Fitting a nanobody to a Sel1 repeat protein

How can one binder satisfy a surface that is greasy and charged at once? This site on a Sel1 repeat family protein from Hyphomicrobiales has helices bearing methionines and aromatic rings, bordered by glutamates, arginines and loops with exposed backbone. Covering nonpolar atoms is generally favorable, but covering a charge is costly unless it finds a partner.

The target sequence is MIRSATLPRPAVEKGTSAEMLFHLGMMYRLGREVERNYVTAHKWFNIAALKGSHEARRCRCEISREMTAPEIAEAQRQARDWISLH

The starting nanobody sequence is EVQLAESGGGLVEPGGSLRLSCAASGRIDGLVYVGWGRQAPGKQRELVATIFSLGNTLYVDSVKGRFTISRDNAKNTVYLQMNSLKPEDTAVYYCNAERRIGPGTYEYSWGQGTQVTVSS

All structures here are predicted, and every verdict on binding is computed from them rather than measured. Numbering runs sequentially along each chain, with no antibody scheme. Mutations are always in the binder, and each mutant is compared with the parent sequence, the best design so far.

What follows from D to F at position 29 and G to I at position 104? D29 in CDR1 has no steady contact, and G104 in CDR3 grazes target E55 and R58. Predicted affinity falls sharply. The mutant has no reliable placement on the target, so its contacts cannot tell us which mutation is responsible.

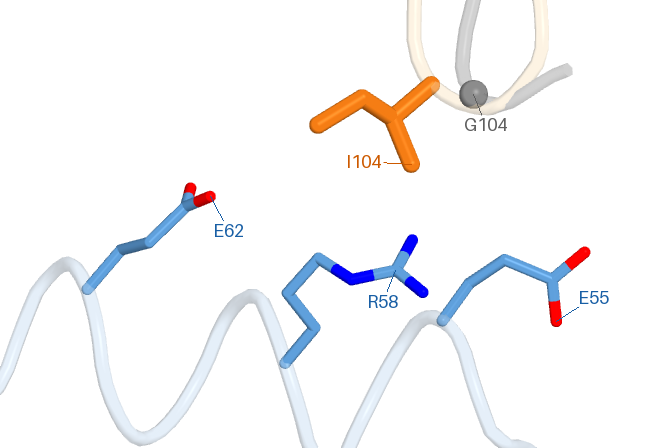
G to I at position 104 near target E55, R58 and E62, with the old side chain gray, the new one orange and target residues blue. Dashes in these pictures mark polar contacts in a single prediction; the description keeps to bonds found in a majority of the models.

What about T to Y at position 57, L to S at position 58 and N to H at position 96? In CDR2, T57 brushes target M20 and L58 packs against P10 and M20, while N96 in CDR3 hydrogen-bonds to target E33. The set is predicted to weaken binding greatly. No dependable complex emerges. Replacing leucine with small, polar serine may leave the nonpolar patch uncovered, though all three mutations are suspects.

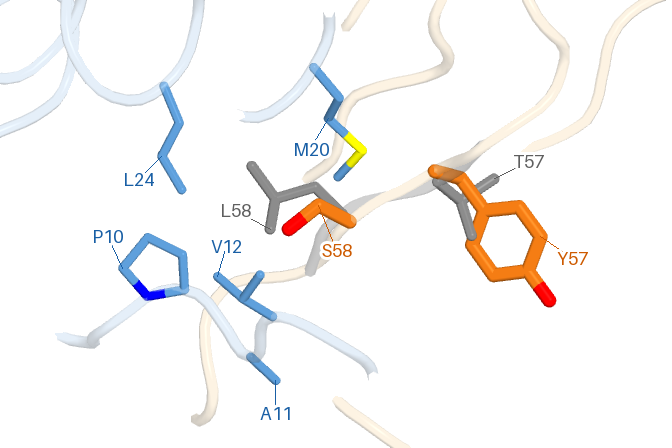
L to S at position 58 and T to Y at position 57, with target P10, M20 and L24.

How does CDR2 take F to Y at position 52, T to V at position 57 and Y to V at position 59? F52 rests on target M20 and H23, T57 skims M20, and Y59 bonds backbone to backbone with target A11. This mutant is expected to be a much weaker binder. Its position is uncertain. A hydroxyl added at 52 could be awkward in a packed spot, but that is untested alone.

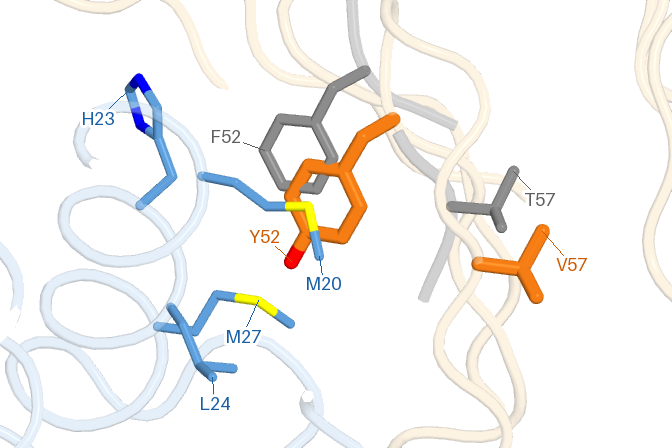
F to Y at position 52 and T to V at position 57, with target M20, H23 and M27.

Suppose we make V to I at position 32, Y to K at position 33 and Y to W at position 108? Binder V32 and Y33 lie on target H23 and M27 respectively, and Y108 packs on target R32 and hydrogen-bonds to E33. Predicted affinity falls. I32 keeps H23, K33 trades M27 for a salt bridge with target E33, and W108 reaches L30 but drops the hydrogen bond. Binder R100 pairs with target E19, while binder E98 loses its bridge to R32. The new charge pairs apparently do not repay the losses.

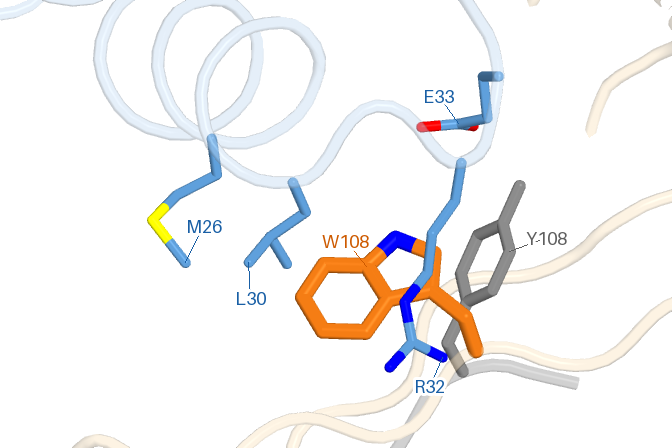
Y to W at position 108, with target M26, L30, R32 and E33.

What comes of V to F at position 32, E to Q at position 98 and P to R at position 103? Binder V32 touches target H23, E98 bonds to target H23 and R32, and P103 has no regular partner. These mutations are predicted to weaken binding severely. The model finds no convincing arrangement, leaving crowding at 32, lost charge at 98 and a loosened CDR3 as possible causes.

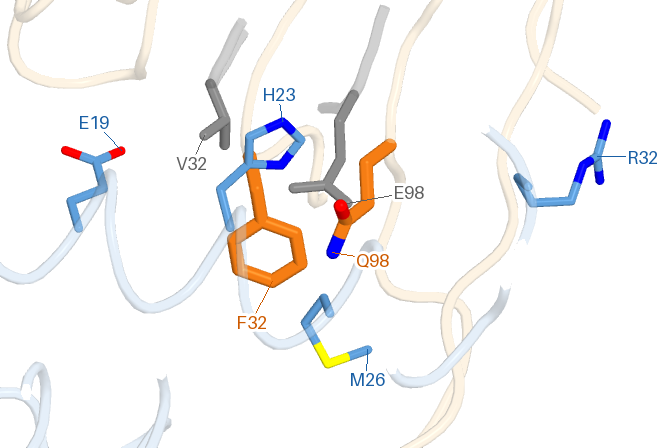
E to Q at position 98 and V to F at position 32, with target H23, M26 and R32.

What if G to I at position 104 is paired with Y to F at position 106? G104 only grazes target E55 and R58, while Y106 packs on target F22 and H23 and hydrogen-bonds to E55. Predicted affinity drops steeply. Phenylalanine lacks the hydroxyl for that bond, but with no trustworthy structure the cause stays open.

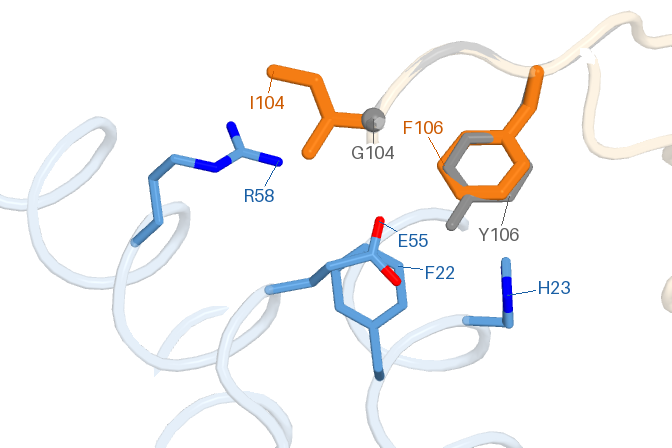
Y to F at position 106 and G to I at position 104, with target F22, H23, E55 and R58.

How do Y to F at position 59 and E to D at position 98 fare? Y59 meets target A11 through its backbone, and E98 has a hydrogen bond to target H23 and a salt bridge to R32. The mutant is expected to be a weaker binder. F59 keeps the backbone bond, and the shorter D98 keeps R32 but misses H23. That is the visible loss, although it need not be the cause.

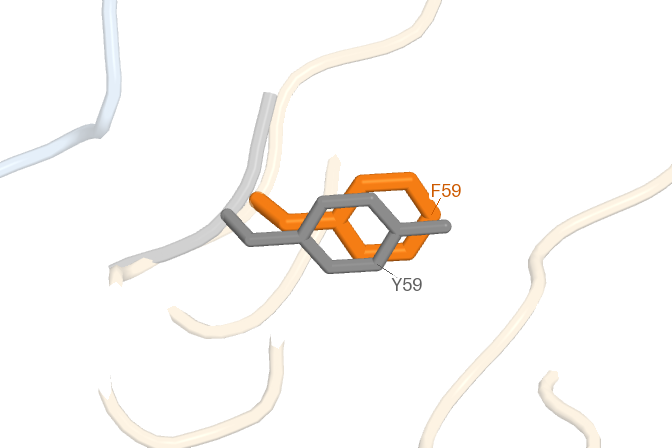
Y to F at position 59, with no target residue near enough to draw.

What is the effect of N to L at position 56 with L to V at position 58? Both original residues pack on target M20, and L58 also covers P10. The pair is predicted to weaken binding substantially. No clear docking survives. This mutant again shortens L58, suggesting that its reach matters, though losing polarity at 56 may contribute.

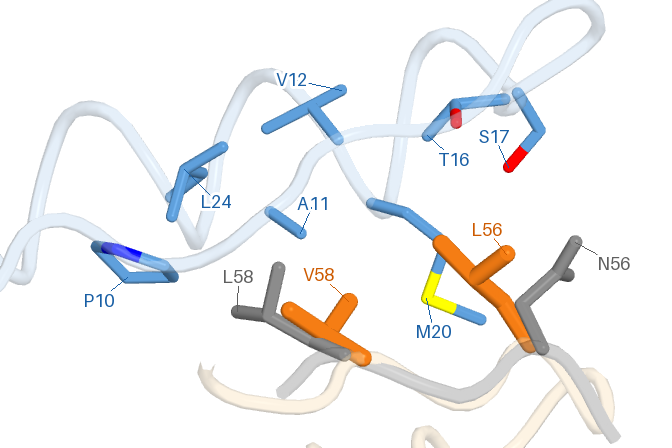
L to V at position 58 and N to L at position 56, with target P10, S17 and M20.

Where do V to M at position 34, L to N at position 54 and N to E at position 56 lead? Binder V34 has no steady contact, L54 brushes target E19, and N56 rests on target M20. Predicted affinity rises, and this mutant becomes the parent sequence. E56 keeps M20 and hydrogen-bonds to both the side chain and backbone of target S17. M34 still has no partner, N54 skims S17, and binder E98 lets go of H23. S17 sits at the start of a helix, where a carboxylate is often welcome, so E56 is the likeliest contributor.

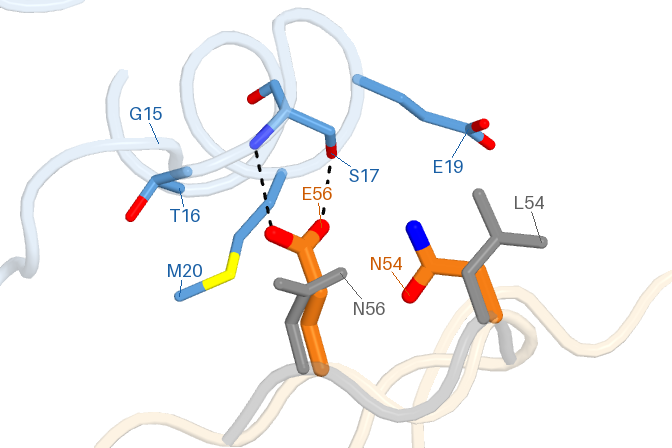
N to E at position 56 and L to N at position 54, with target S17, E19 and M20.

On this parent sequence, what do T to D at position 57 and N to Y at position 96 do? T57 lightly touches target M20, and N96 now only grazes target E33. The result is expected to be a far weaker binder. The complex is too uncertain to read. Tyrosine may be too bulky at 96, or the added acid may be unwelcome beside binder E56.

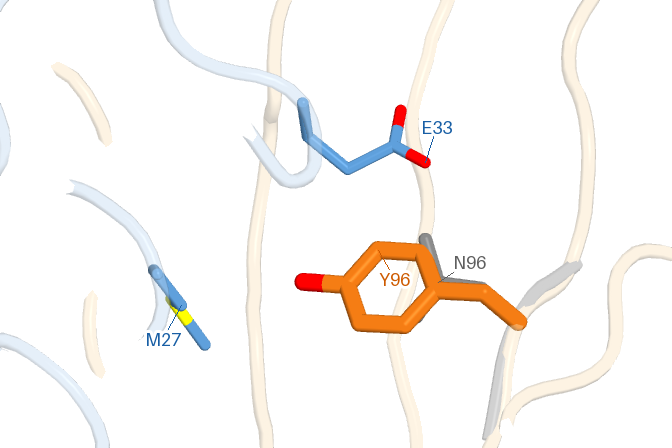
N to Y at position 96, with target M27 and E33.

What happens with G to N at position 30, G to I at position 104 and Y to F at position 106? G30 has no steady contact, G104 skims target E55, and Y106 packs on F22 and H23 while bonding to E55. The trio is predicted to strengthen binding and is carried forward. I104 packs against target F22, E55, R58 and C59, and F106 adds M26 to F22 and H23. N30 finds no partner, and binder R100 loses its bridge to E55. Broader packing plausibly outweighs the lost polar bonds. The same CDR3 pair fared badly before, so its effect seems to depend on N30 or the mutations adopted since.

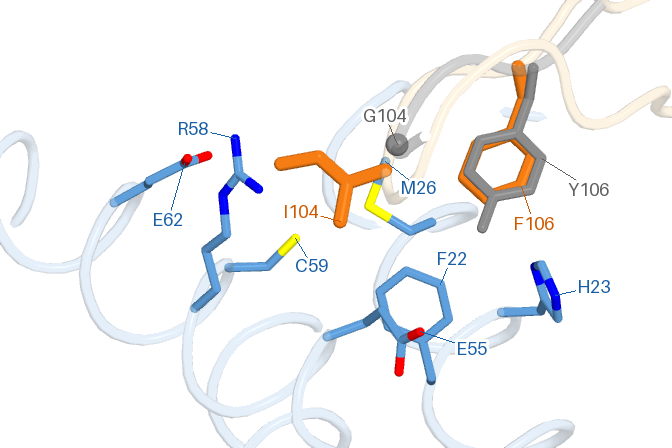
Y to F at position 106 and G to I at position 104, with target F22, H23, M26, E55, R58 and C59.

How about N to Y at position 96 with Y to D at position 108? Both original residues hydrogen-bond to target E33, and Y108 also lies against target R32. Predicted affinity falls a long way. No credible binding mode remains. Aspartate would remove the ring and put like charges near each other, and every mutant with a larger residue at 96 has done poorly.

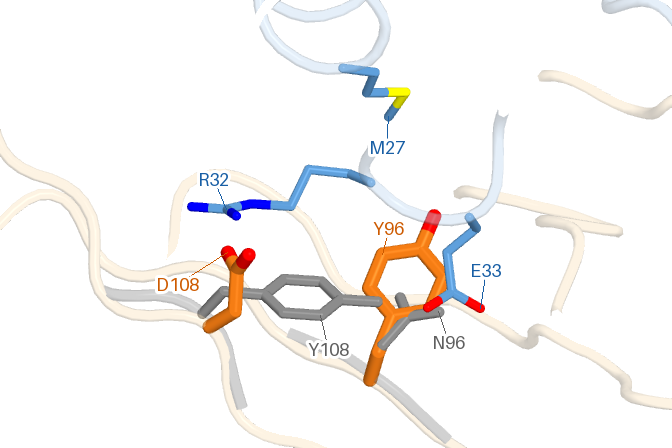
Y to D at position 108 and N to Y at position 96, with target M27, R32 and E33.

What results from E to Q at position 56, I to M at position 104 and F to R at position 106? E56 holds target S17 and M20, while I104 and F106 cover the patch around target F22. This mutant is expected to be a much weaker binder. Q56 still bonds to S17 and adds the G15 backbone, but M104 retains only R58. R106 keeps F22 and bridges to target E19 and E55, abandoning H23 and M26. Binder V32, Y33 and L47 also change partners, suggesting that lost packing shifts the whole interface.

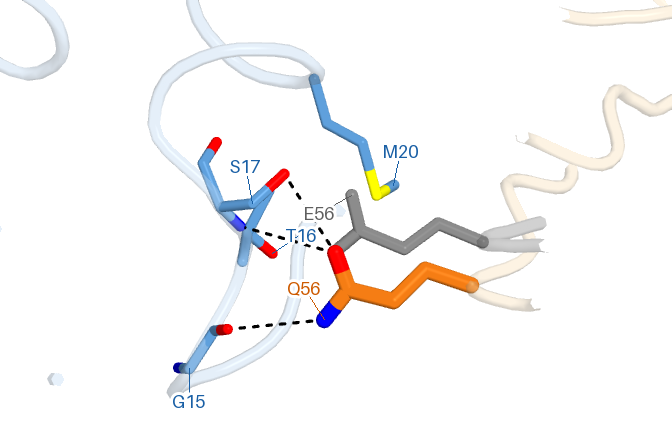
E to Q at position 56, with target G15, T16, S17 and M20.

What do Y to R at position 33 and R to N at position 100 bring? Binder Y33 packs on target M27, and R100 brushes target F22 and H23. They are predicted to weaken binding. R33 keeps M27 and forms a salt bridge with target E33, N100 has no steady contact, and nearby framework contacts rearrange. As with lysine, a charge pair at 33 comes without an overall gain, hinting that the ring fits better.

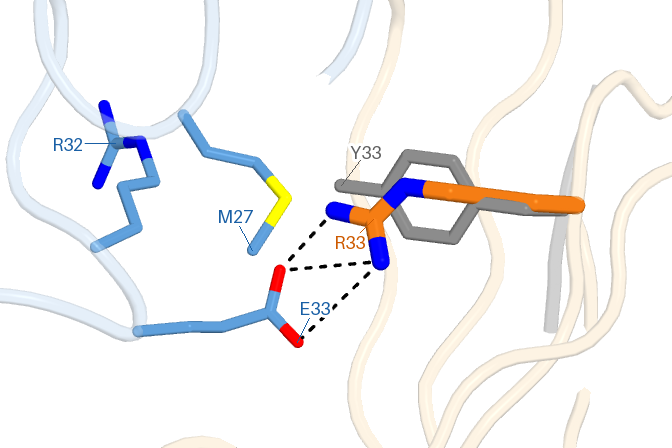
Y to R at position 33, with target M27, R32 and E33.

What about D to F at position 29 together with T to K at position 57? D29 has no lasting contact, and T57 just reaches target M20. Predicted affinity rises, giving a new parent sequence. F29 still has no partner and K57 only skims M20, so the contacts do not explain the gain.

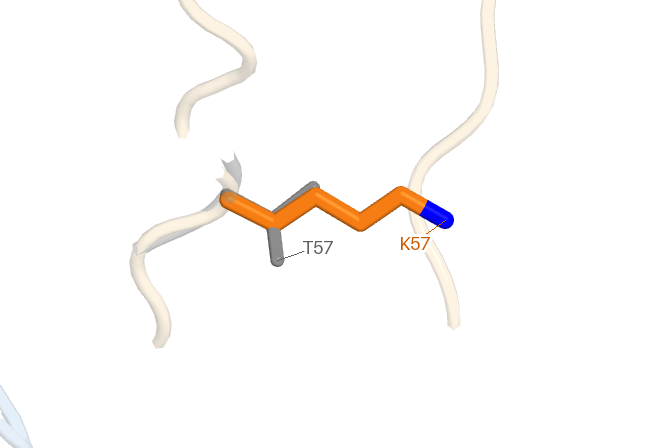
T to K at position 57, with no target residue near enough to draw.

What follows from L to I at position 31 and E to A at position 98? L31 has no steady contact, and E98 forms a salt bridge with target R32. The mutant is expected to be a stronger binder, and both mutations are kept. Neither new residue holds the target. Binder Y33 gains a hydrogen bond to target E33, binder R45 and Y108 lose their bonds to it, and Y108 gains target L30. A small side chain may let its neighbors settle. The bridge looks dispensable here, so the earlier losses with Q98 and D98 cannot simply be blamed on disturbed polar bonds.

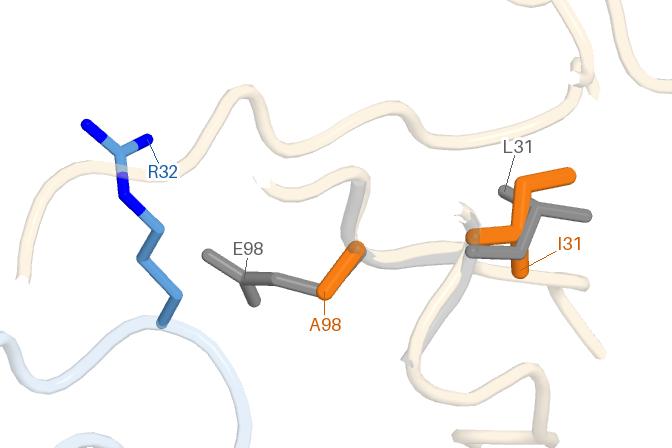
E to A at position 98 and L to I at position 31, with target R32.

That mutant is the best overall, with a confidently modelled interface and predicted binding far stronger than at the start.

Its sequence is EVQLAESGGGLVEPGGSLRLSCAASGRIFNIVYMGWGRQAPGKQRELVATIFSNGEKLYVDSVKGRFTISRDNAKNTVYLQMNSLKPEDTAVYYCNAARRIGPITFEYSWGQGTQVTVSS

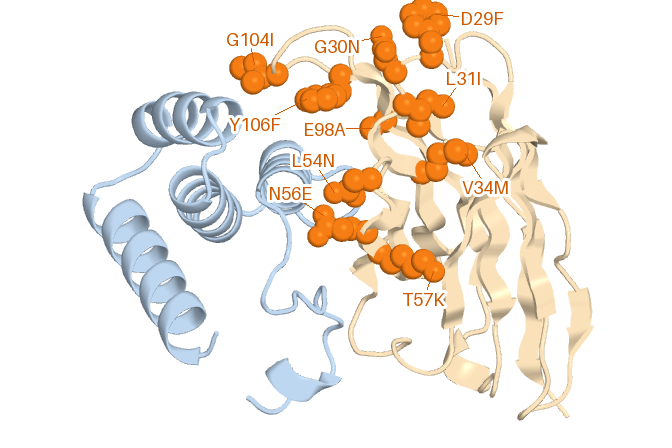
The whole final complex, with the target pale blue, the binder pale orange and side chains that differ from the start as orange spheres.

The predictions favor nonpolar coverage of this target's helices. Binder F52 and L58 cover M20, V32 and Y33 cover H23 and M27, and I104 and F106 cover the patch around F22, although that pair helps only in a suitable background. Tyrosines at binder positions 33 and 108 suit the edge formed by target L30, R32 and E33, and glutamate at 56 suits target S17. Beneath these, backbone bonds from binder L47, Y59 and D61 to target E33, A11 and R9 persist from start to finish.

The predictions disfavor mutants that shorten L58, enlarge N96, or replace the rings at 33, 106 or 108 with charged side chains. Because mutations always came in groups, these are patterns rather than isolated effects. Taken together, they favor close packing with well-placed hydrogen bonds over salt bridges gained at the expense of a ring.